Client: My target is the bacterial co-chaperonin GroES: MNLKPLGDRIVIEPLSKEEREGKTTSGIVIPDTAEKERPEEGKVVAVGPGKMSEDGRIIPMSLKIGARVLFTKYGPHEVKVEGKEYLIAREEDVLAVIE

My starting design is an 82-residue minibinder: GVEREARRILRETLAIPREMPRQVEGIAEELGLSPAQTEAVRRRAHRHERRVIRERVAALKASPERAFREAGEEIERRVLLQ

Computed backbone of the complex, before any changes:
């Protein structure tokens, strides 16, 4: 891996726009509407060691590599590696985990 | 120009509090969340929203361009200092 997140950062591999627009994760078609705000979805591919608390202890990360996550477009930073898009985000940028 | 870009950033950032609830609704719908689960996501989204806005304000206020600094101050005044 050429990206190693620090602190409470994670690396997310986002789902392609094609998979998100006009398709569902379960094969159910969701109509594309102008007023609908679909959350961003991706897979966690790297996890940092955790944030250091004020007490000097490492706060453990809750997310695991392989987790499917929902997050907003605000906060994460886009990075391209060899033409492939990844996102660098903080764990708190993740709003929900899909089991 | 600089002034146009500053105005665009101002508008986009001021829209975040309106847009974030829609994204929470999308999550709740996609996952079939209960009301309690939806509220938990809403609280997390609110904390995330305020962090994003604070970080943007700090970056804008650190800019050498007056238009960006003024945009940051306006966002702070309208959103963070309520």
């Amino acid at each position: 891996m050429n990206l190693k997140p620090l602190g409470d950062r994670i690396v997310i591999e986002p789902l392609s726009k094609e998979e998100r627009e006009g398709k569902t994760t379960s094969g159910i078609v969701i109509p594309d509407t102008a007023e609908k705000e679909r959350p961003e979805e991706g897979k966690v591919v790297a996890v940092g060691p955790g944030k250091m608390s004020e007490d000097g202890r490492i706060i453990p990360m809750s997310l695991k590599i392989g987790a499917r996550v929902l997050f907003t477009k605000y906060g994460p930073h886009e990075v391209k590696v060899e033409g492939k898009e990844y996102l660098i985000a903080r764990e708190e940028d993740v709003l929900a985990v899909i089991e | 120009g600089v002034e146009r870009e500053a105005r665009r950033i101002l508008r986009e950032t001021l829209a975040i509090p309106r847009e974030m609830p829609r994204q929470v609704e999308g999550i709740a719908e996609e996952l079939g969340l209960s009301p309690a689960q939806t509220e938990a996501v809403r609280r997390r989204a609110h904390r995330h929203e305020r962090r994003v806005i604070r970080e943007r304000v700090a970056a804008l206020k650190a800019s050498p361009e007056r238009a960006f600094r003024e945009a940051g101050e306006e966002i702070e005044r309208r959103v963070l200092l309520q």

How does it sit?

Consultant: It has no reliable placement on GroES. All structures and outcomes here are computed predictions, not laboratory measurements. Edited residues are always the binder's, and the partners they touch are the target's. Each mutant is compared with the parent, the best design so far.

Client: What about isoleucine in place of Glu30, in helix 1?

Consultant: Glu30 has no dependable contacts to describe. The mutant scores far above the start and becomes the parent. Ile30 rests against target Pro39 and Leu70, a nonpolar patch that probably suits a hydrocarbon better than a charge.

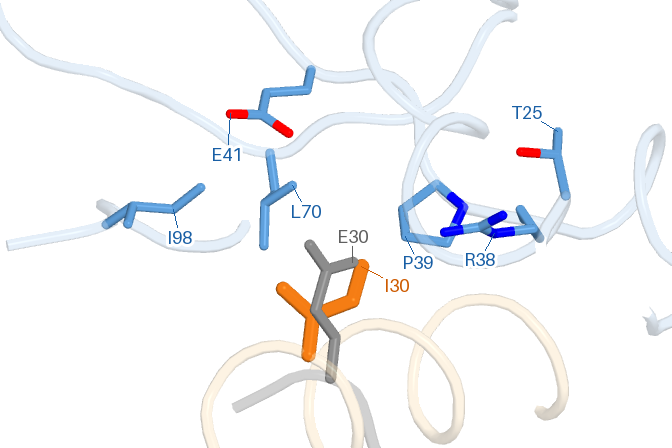
Isoleucine (orange) in place of Glu30 (gray), with target residues including Pro39 and Leu70 in blue. These views use one predicted model apiece and draw its polar contacts as dashes; the text goes by what most predictions agree on, which may be fewer bonds.

Client: Tyrosine in place of Arg22, with alanine in place of His48?

Consultant: Arg22, in helix 1, forms a salt bridge with target Glu37. His48, in helix 2, hydrogen-bonds to Thr72 and Asp93. This pair scores below the parent. Tyr22 still touches Glu37, but the bridge and both hydrogen bonds disappear; either loss could matter.

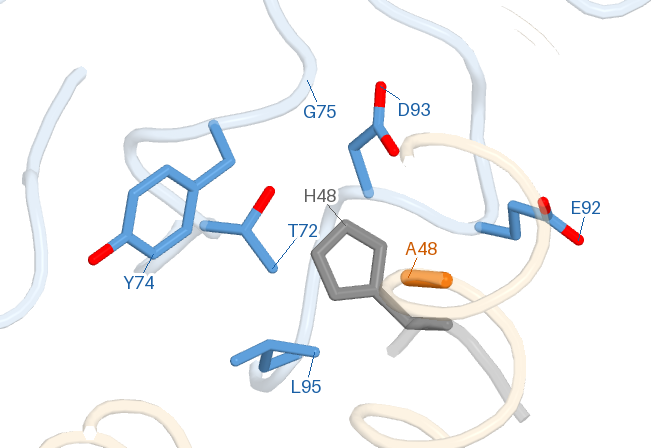
Alanine in place of His48, with target Thr72, Asp93 and Leu95.

Client: Valine in place of Ile27, and phenylalanine in place of Ala45?

Consultant: Ile27, in helix 1, lies against target Pro39, Leu70 and Leu95; Ala45 meets Leu95 from helix 2. The mutant scores far below the parent and has no settled placement. Valine may leave a gap, or phenylalanine may crowd Leu95.

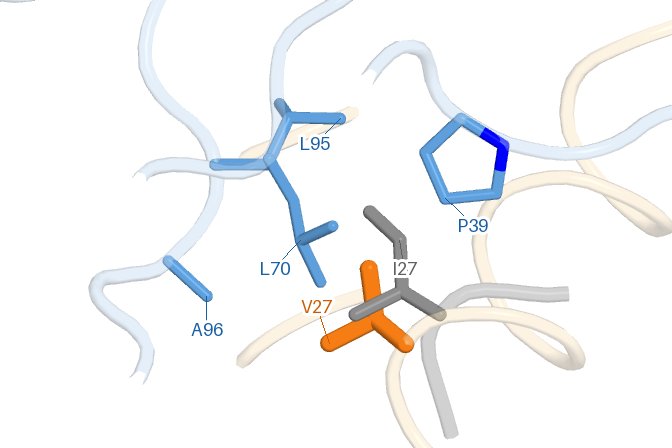
Valine in place of Ile27, with target Pro39, Leu70 and Leu95.

Client: Alanine in place of Met20, plus arginine in place of Glu25?

Consultant: In helix 1, Met20 covers target Thr72 and Tyr74, while Glu25 has no regular partner. Together the edits score far below the parent, leaving the pose uncertain. Lost methionine packing is plausible, though neither edit is isolated.

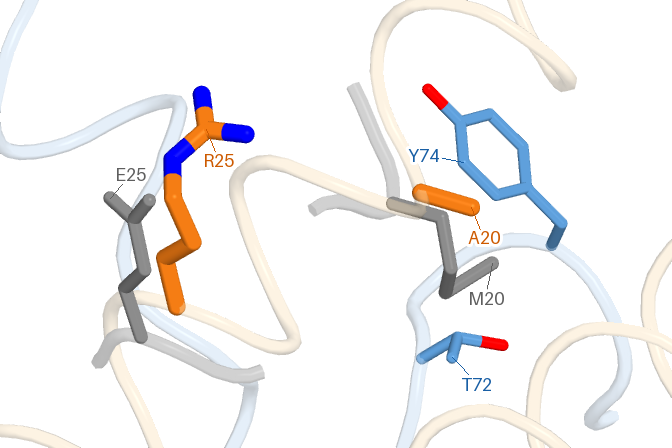
Alanine in place of Met20 and arginine in place of Glu25, with target Thr72 and Tyr74.

Client: Phenylalanine in place of Glu19, and tyrosine in place of Val52?

Consultant: Both meet target Tyr74, Glu19 by a hydrogen bond from helix 1, Val52 by packing from helix 2. The result scores far below the parent. Phe19 touches Glu37 and Tyr52 touches Tyr74 and Gly75, while binder Met20 loses Tyr74. The added rings may disrupt the packing there.

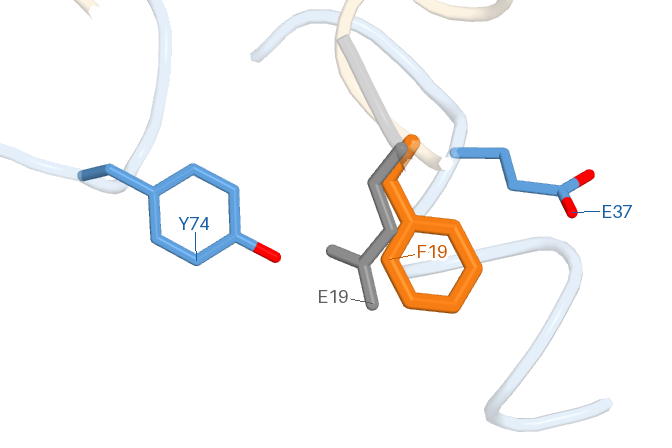
Phenylalanine in place of Glu19, with target Glu37 and Tyr74.

Client: Glutamate in place of Arg44?

Consultant: From helix 2, Arg44 hydrogen-bonds to the target backbone at Glu91 and Val94. The mutant scores far below the parent, with no trustworthy pose. Glutamate cannot donate those bonds and is probably repelled by this acidic stretch.

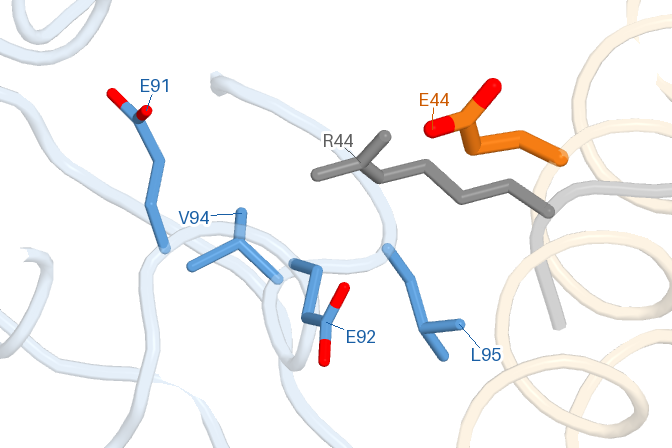
Glutamate in place of Arg44, with target Glu91, Glu92 and Val94.

Client: Tyrosine in place of Val41?

Consultant: Val41, in helix 2, only grazes target Leu95. Tyrosine scores far below the parent, and the placement becomes unclear. So light a contact explains little, but there may be no room for a ring.

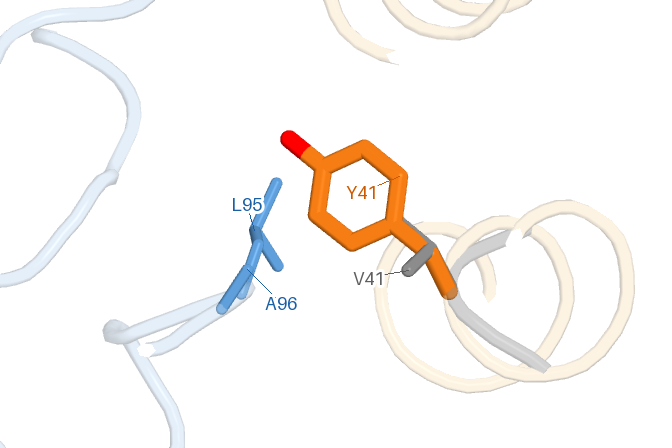
Tyrosine in place of Val41, laid onto the parent's pose, with target Leu95 and Ala96.

Client: Glutamine in place of Leu31?

Consultant: Leu31, in helix 1, nestles against target Leu70 and Ile98. This mutant scores far below the parent and finds no definite seat. A polar amide likely suits those greasy neighbours poorly.

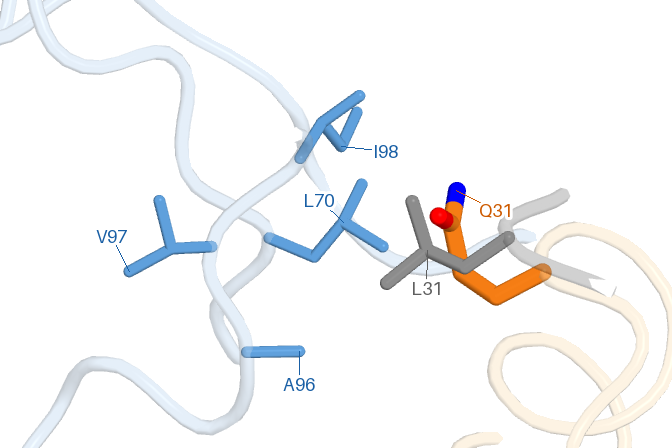
Glutamine in place of Leu31, with target Leu70 and Ile98.

Client: Lysine in place of Glu19, with tyrosine in place of Ile27?

Consultant: Glu19 bonds to target Tyr74, and Ile27 sits among Pro39, Leu70 and Leu95. The pair scores far below the parent, without a reliable pose. Tyrosine may overfill that patch, though the charge reversal could contribute.

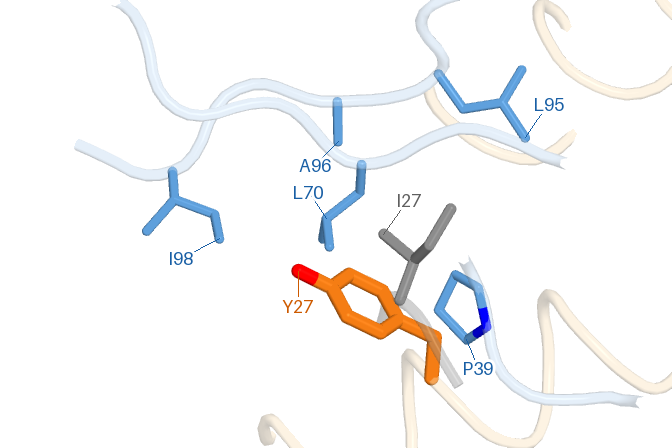
Tyrosine in place of Ile27, laid onto the parent's pose, with target Pro39, Leu70 and Leu95.

Client: Isoleucine in place of Gln23, and histidine in place of Ile27?

Consultant: Gln23, in helix 1, hydrogen-bonds to the target backbone at Glu37 and Arg38; Ile27 occupies the nonpolar patch. The combination scores far below the parent. Ile23 meets Thr72 and Tyr74, while His27 touches Glu40 and Leu70 but misses Pro39 and Leu95. A polar ring may fit badly there.

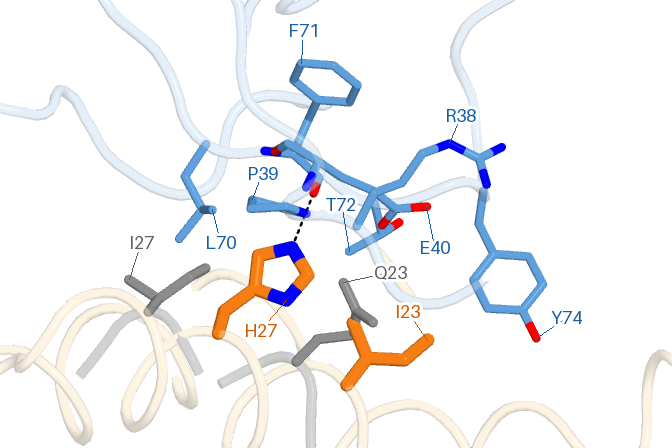
Isoleucine in place of Gln23 and histidine in place of Ile27, with target Pro39, Glu40, Leu70 and Thr72.

Client: Tyrosine in place of Arg51?

Consultant: Arg51, in helix 2, bridges to target Glu92 and Asp93, despite the like charge of nearby target Arg90. The edit scores far below the parent. Tyr51 hydrogen-bonds to Arg90, but both bridges vanish, as does binder Glu55's bridge to Arg90. That network apparently outweighs the repulsion.

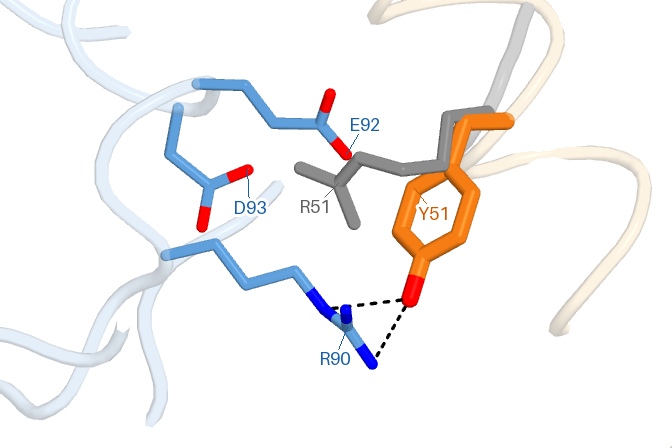
Tyrosine in place of Arg51, with target Arg90, Glu92 and Asp93.

Client: Methionine in place of Ile27?

Consultant: Ile27's partners are target Pro39, Leu70 and Leu95. Methionine scores below the parent. It keeps them and adds Phe71, so its contacts don't explain the drop; a flexible chain may cost more to hold still.

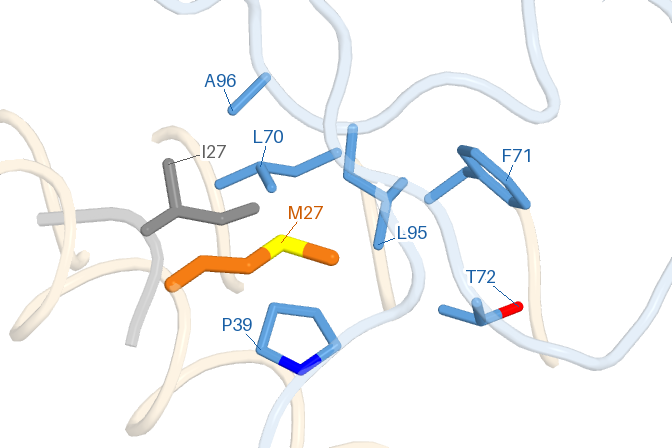
Methionine in place of Ile27, with target Pro39, Leu70, Phe71 and Leu95.

Client: Lysine in place of Arg56?

Consultant: Arg56, in helix 2, just brushes target Tyr74. The mutant scores about level with the parent and isn't kept. Lys56 has no lasting contact, suggesting a peripheral position.

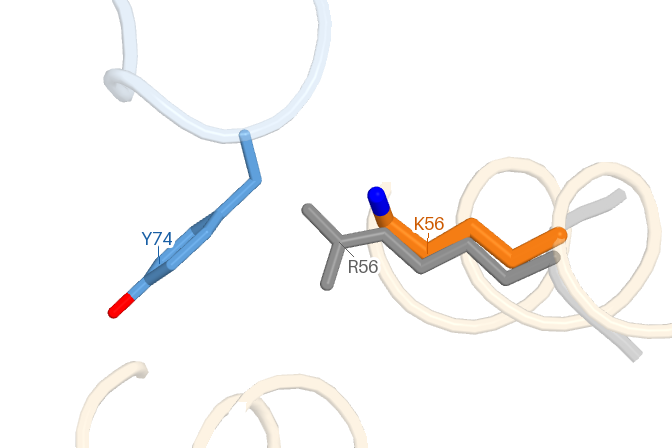
Lysine in place of Arg56, with target Tyr74.

Client: Isoleucine in place of Gln23, alone?

Consultant: Besides its bonds to the target backbone, Gln23 leans on Thr72. This scores above the parent and replaces it. Ile23 packs against Glu37, Pro39 and Thr72, and its backbone bonds to Glu37's. It probably extends the nonpolar face, which points to His27 as the trouble in the earlier pairing.

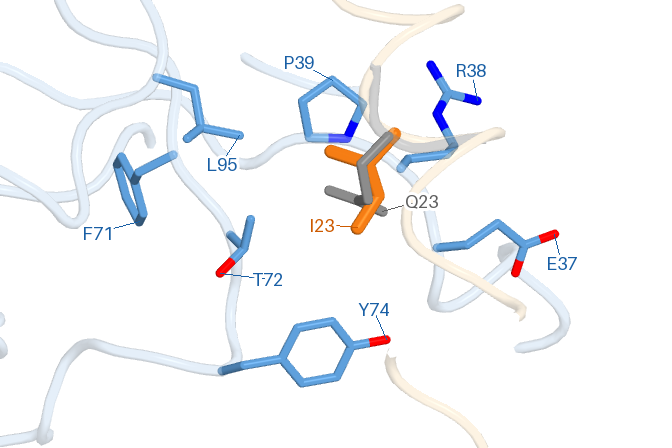
Isoleucine in place of Gln23, with target Glu37, Pro39 and Thr72.

Client: Phenylalanine in place of Leu31?

Consultant: Leu31 still touches target Leu70 and Ile98. The mutant scores below the parent. Phe31 keeps both partners, but binder Ile30 loses Leu70, so the ring may displace its neighbour.

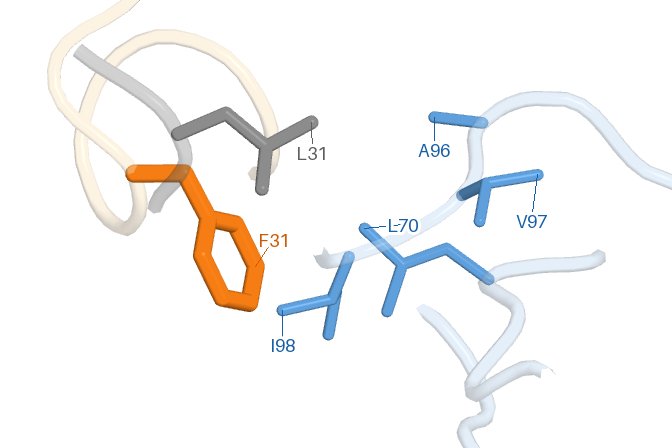
Phenylalanine in place of Leu31, with target Leu70 and Ile98.

Client: Alanine in place of Glu19, and glutamine in place of His48?

Consultant: Glu19 now lies against the like-charged target Glu37, while His48 bonds to Thr72 and Asp93. The pair scores above the parent, and both edits carry forward. Ala19 touches Glu37 and Tyr74, Gln48 preserves both hydrogen bonds, and binder Arg44 gains one to Glu92's backbone. Relieved repulsion may help, but the credit can't be divided.

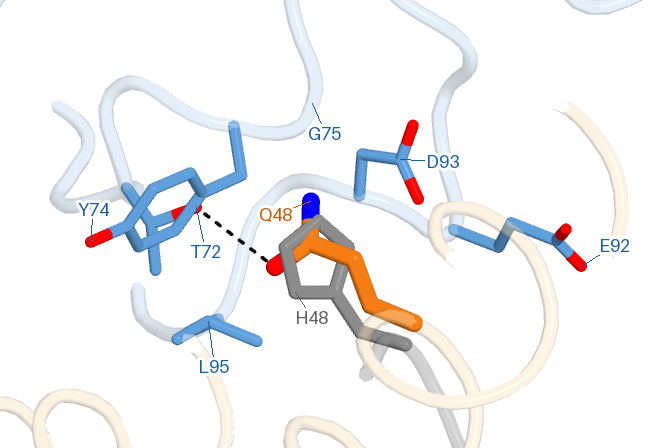
Glutamine in place of His48, with target Thr72 and Asp93.

Client: Aspartate in place of Val41, with valine in place of Ala45?

Consultant: Both face target Leu95, Val41 only faintly. The mutant scores far below the parent and lacks a dependable pose. Either charge or extra bulk beside that leucine could be responsible.

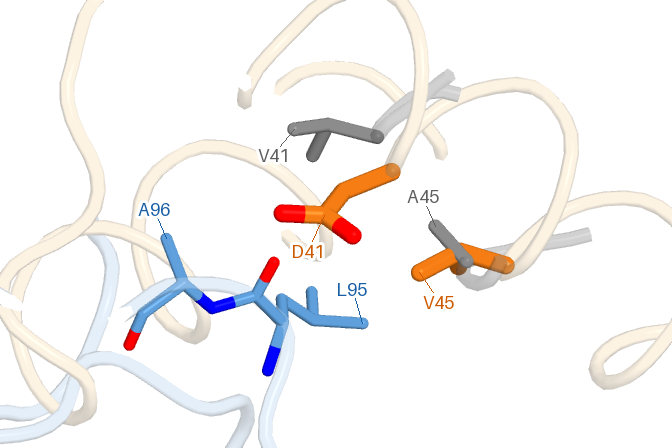
Aspartate in place of Val41 and valine in place of Ala45, laid onto the parent's pose, with target Leu95 and Ala96.

Client: Leucine in place of Ala19, and glutamate in place of Arg22?

Consultant: Ala19 touches target Glu37 and Tyr74; Arg22 bridges to Glu37. Mutant and parent score about the same, so the parent stays. Leu19 meets Glu37, and Glu22 lies against Lys36 and Glu37, bonding to the latter's backbone. These contacts may offset the lost bridge.

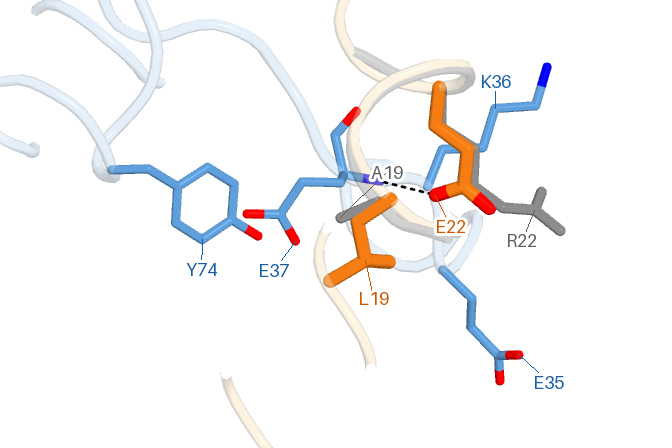
Leucine in place of Ala19 and glutamate in place of Arg22, with target Lys36, Glu37 and Tyr74.

Client: Isoleucine in place of Val41, plus asparagine in place of Arg44?

Consultant: Val41 skims target Leu95, and Arg44 bonds to the backbone of Glu91, Glu92 and Val94. This scores below the parent. Both new residues make only glancing contact; asparagine is probably too short to reach that backbone, though isoleucine may share the blame.

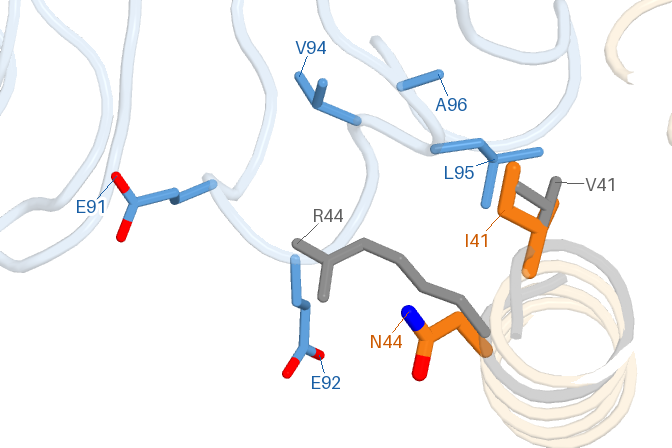
Isoleucine in place of Val41 and asparagine in place of Arg44, with target Glu91, Glu92, Val94 and Leu95.

Client: Which design is best overall?

Consultant: The one carrying Ala19, Ile23, Ile30 and Gln48. It scores far above the start, with a confidently predicted interface: GVEREARRILRETLAIPRAMPRIVEGIAEILGLSPAQTEAVRRRAHRQERRVIRERVAALKASPERAFREAGEEIERRVLLQ

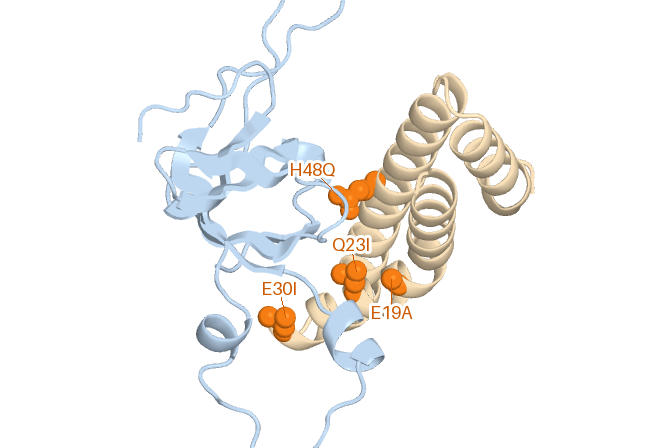
The final complex, with GroES pale blue, the binder pale orange and side chains differing from the start as orange spheres.

Client: What does GroES want from a binder?

Consultant: The predictions favor branched aliphatic side chains at binder positions 23, 27, 30 and 31, covering target Pro39, Leu70, Leu95 and Ile98, with binder Met20 and Val52 against Tyr74. On helix 2 they favor Arg44 reaching the target backbone, a hydrogen-bonding residue such as glutamine at 48, and Arg51 pairing with Glu92 and Asp93. Binder positions 22 and 56 seem more forgiving, and alanine or leucine appears acceptable at 19.

They disfavor polar or aromatic residues at 27 and 31, bulk or charge around 41 and 45, and giving up the arginines at 44 and 51, though several of these lessons rest on paired edits.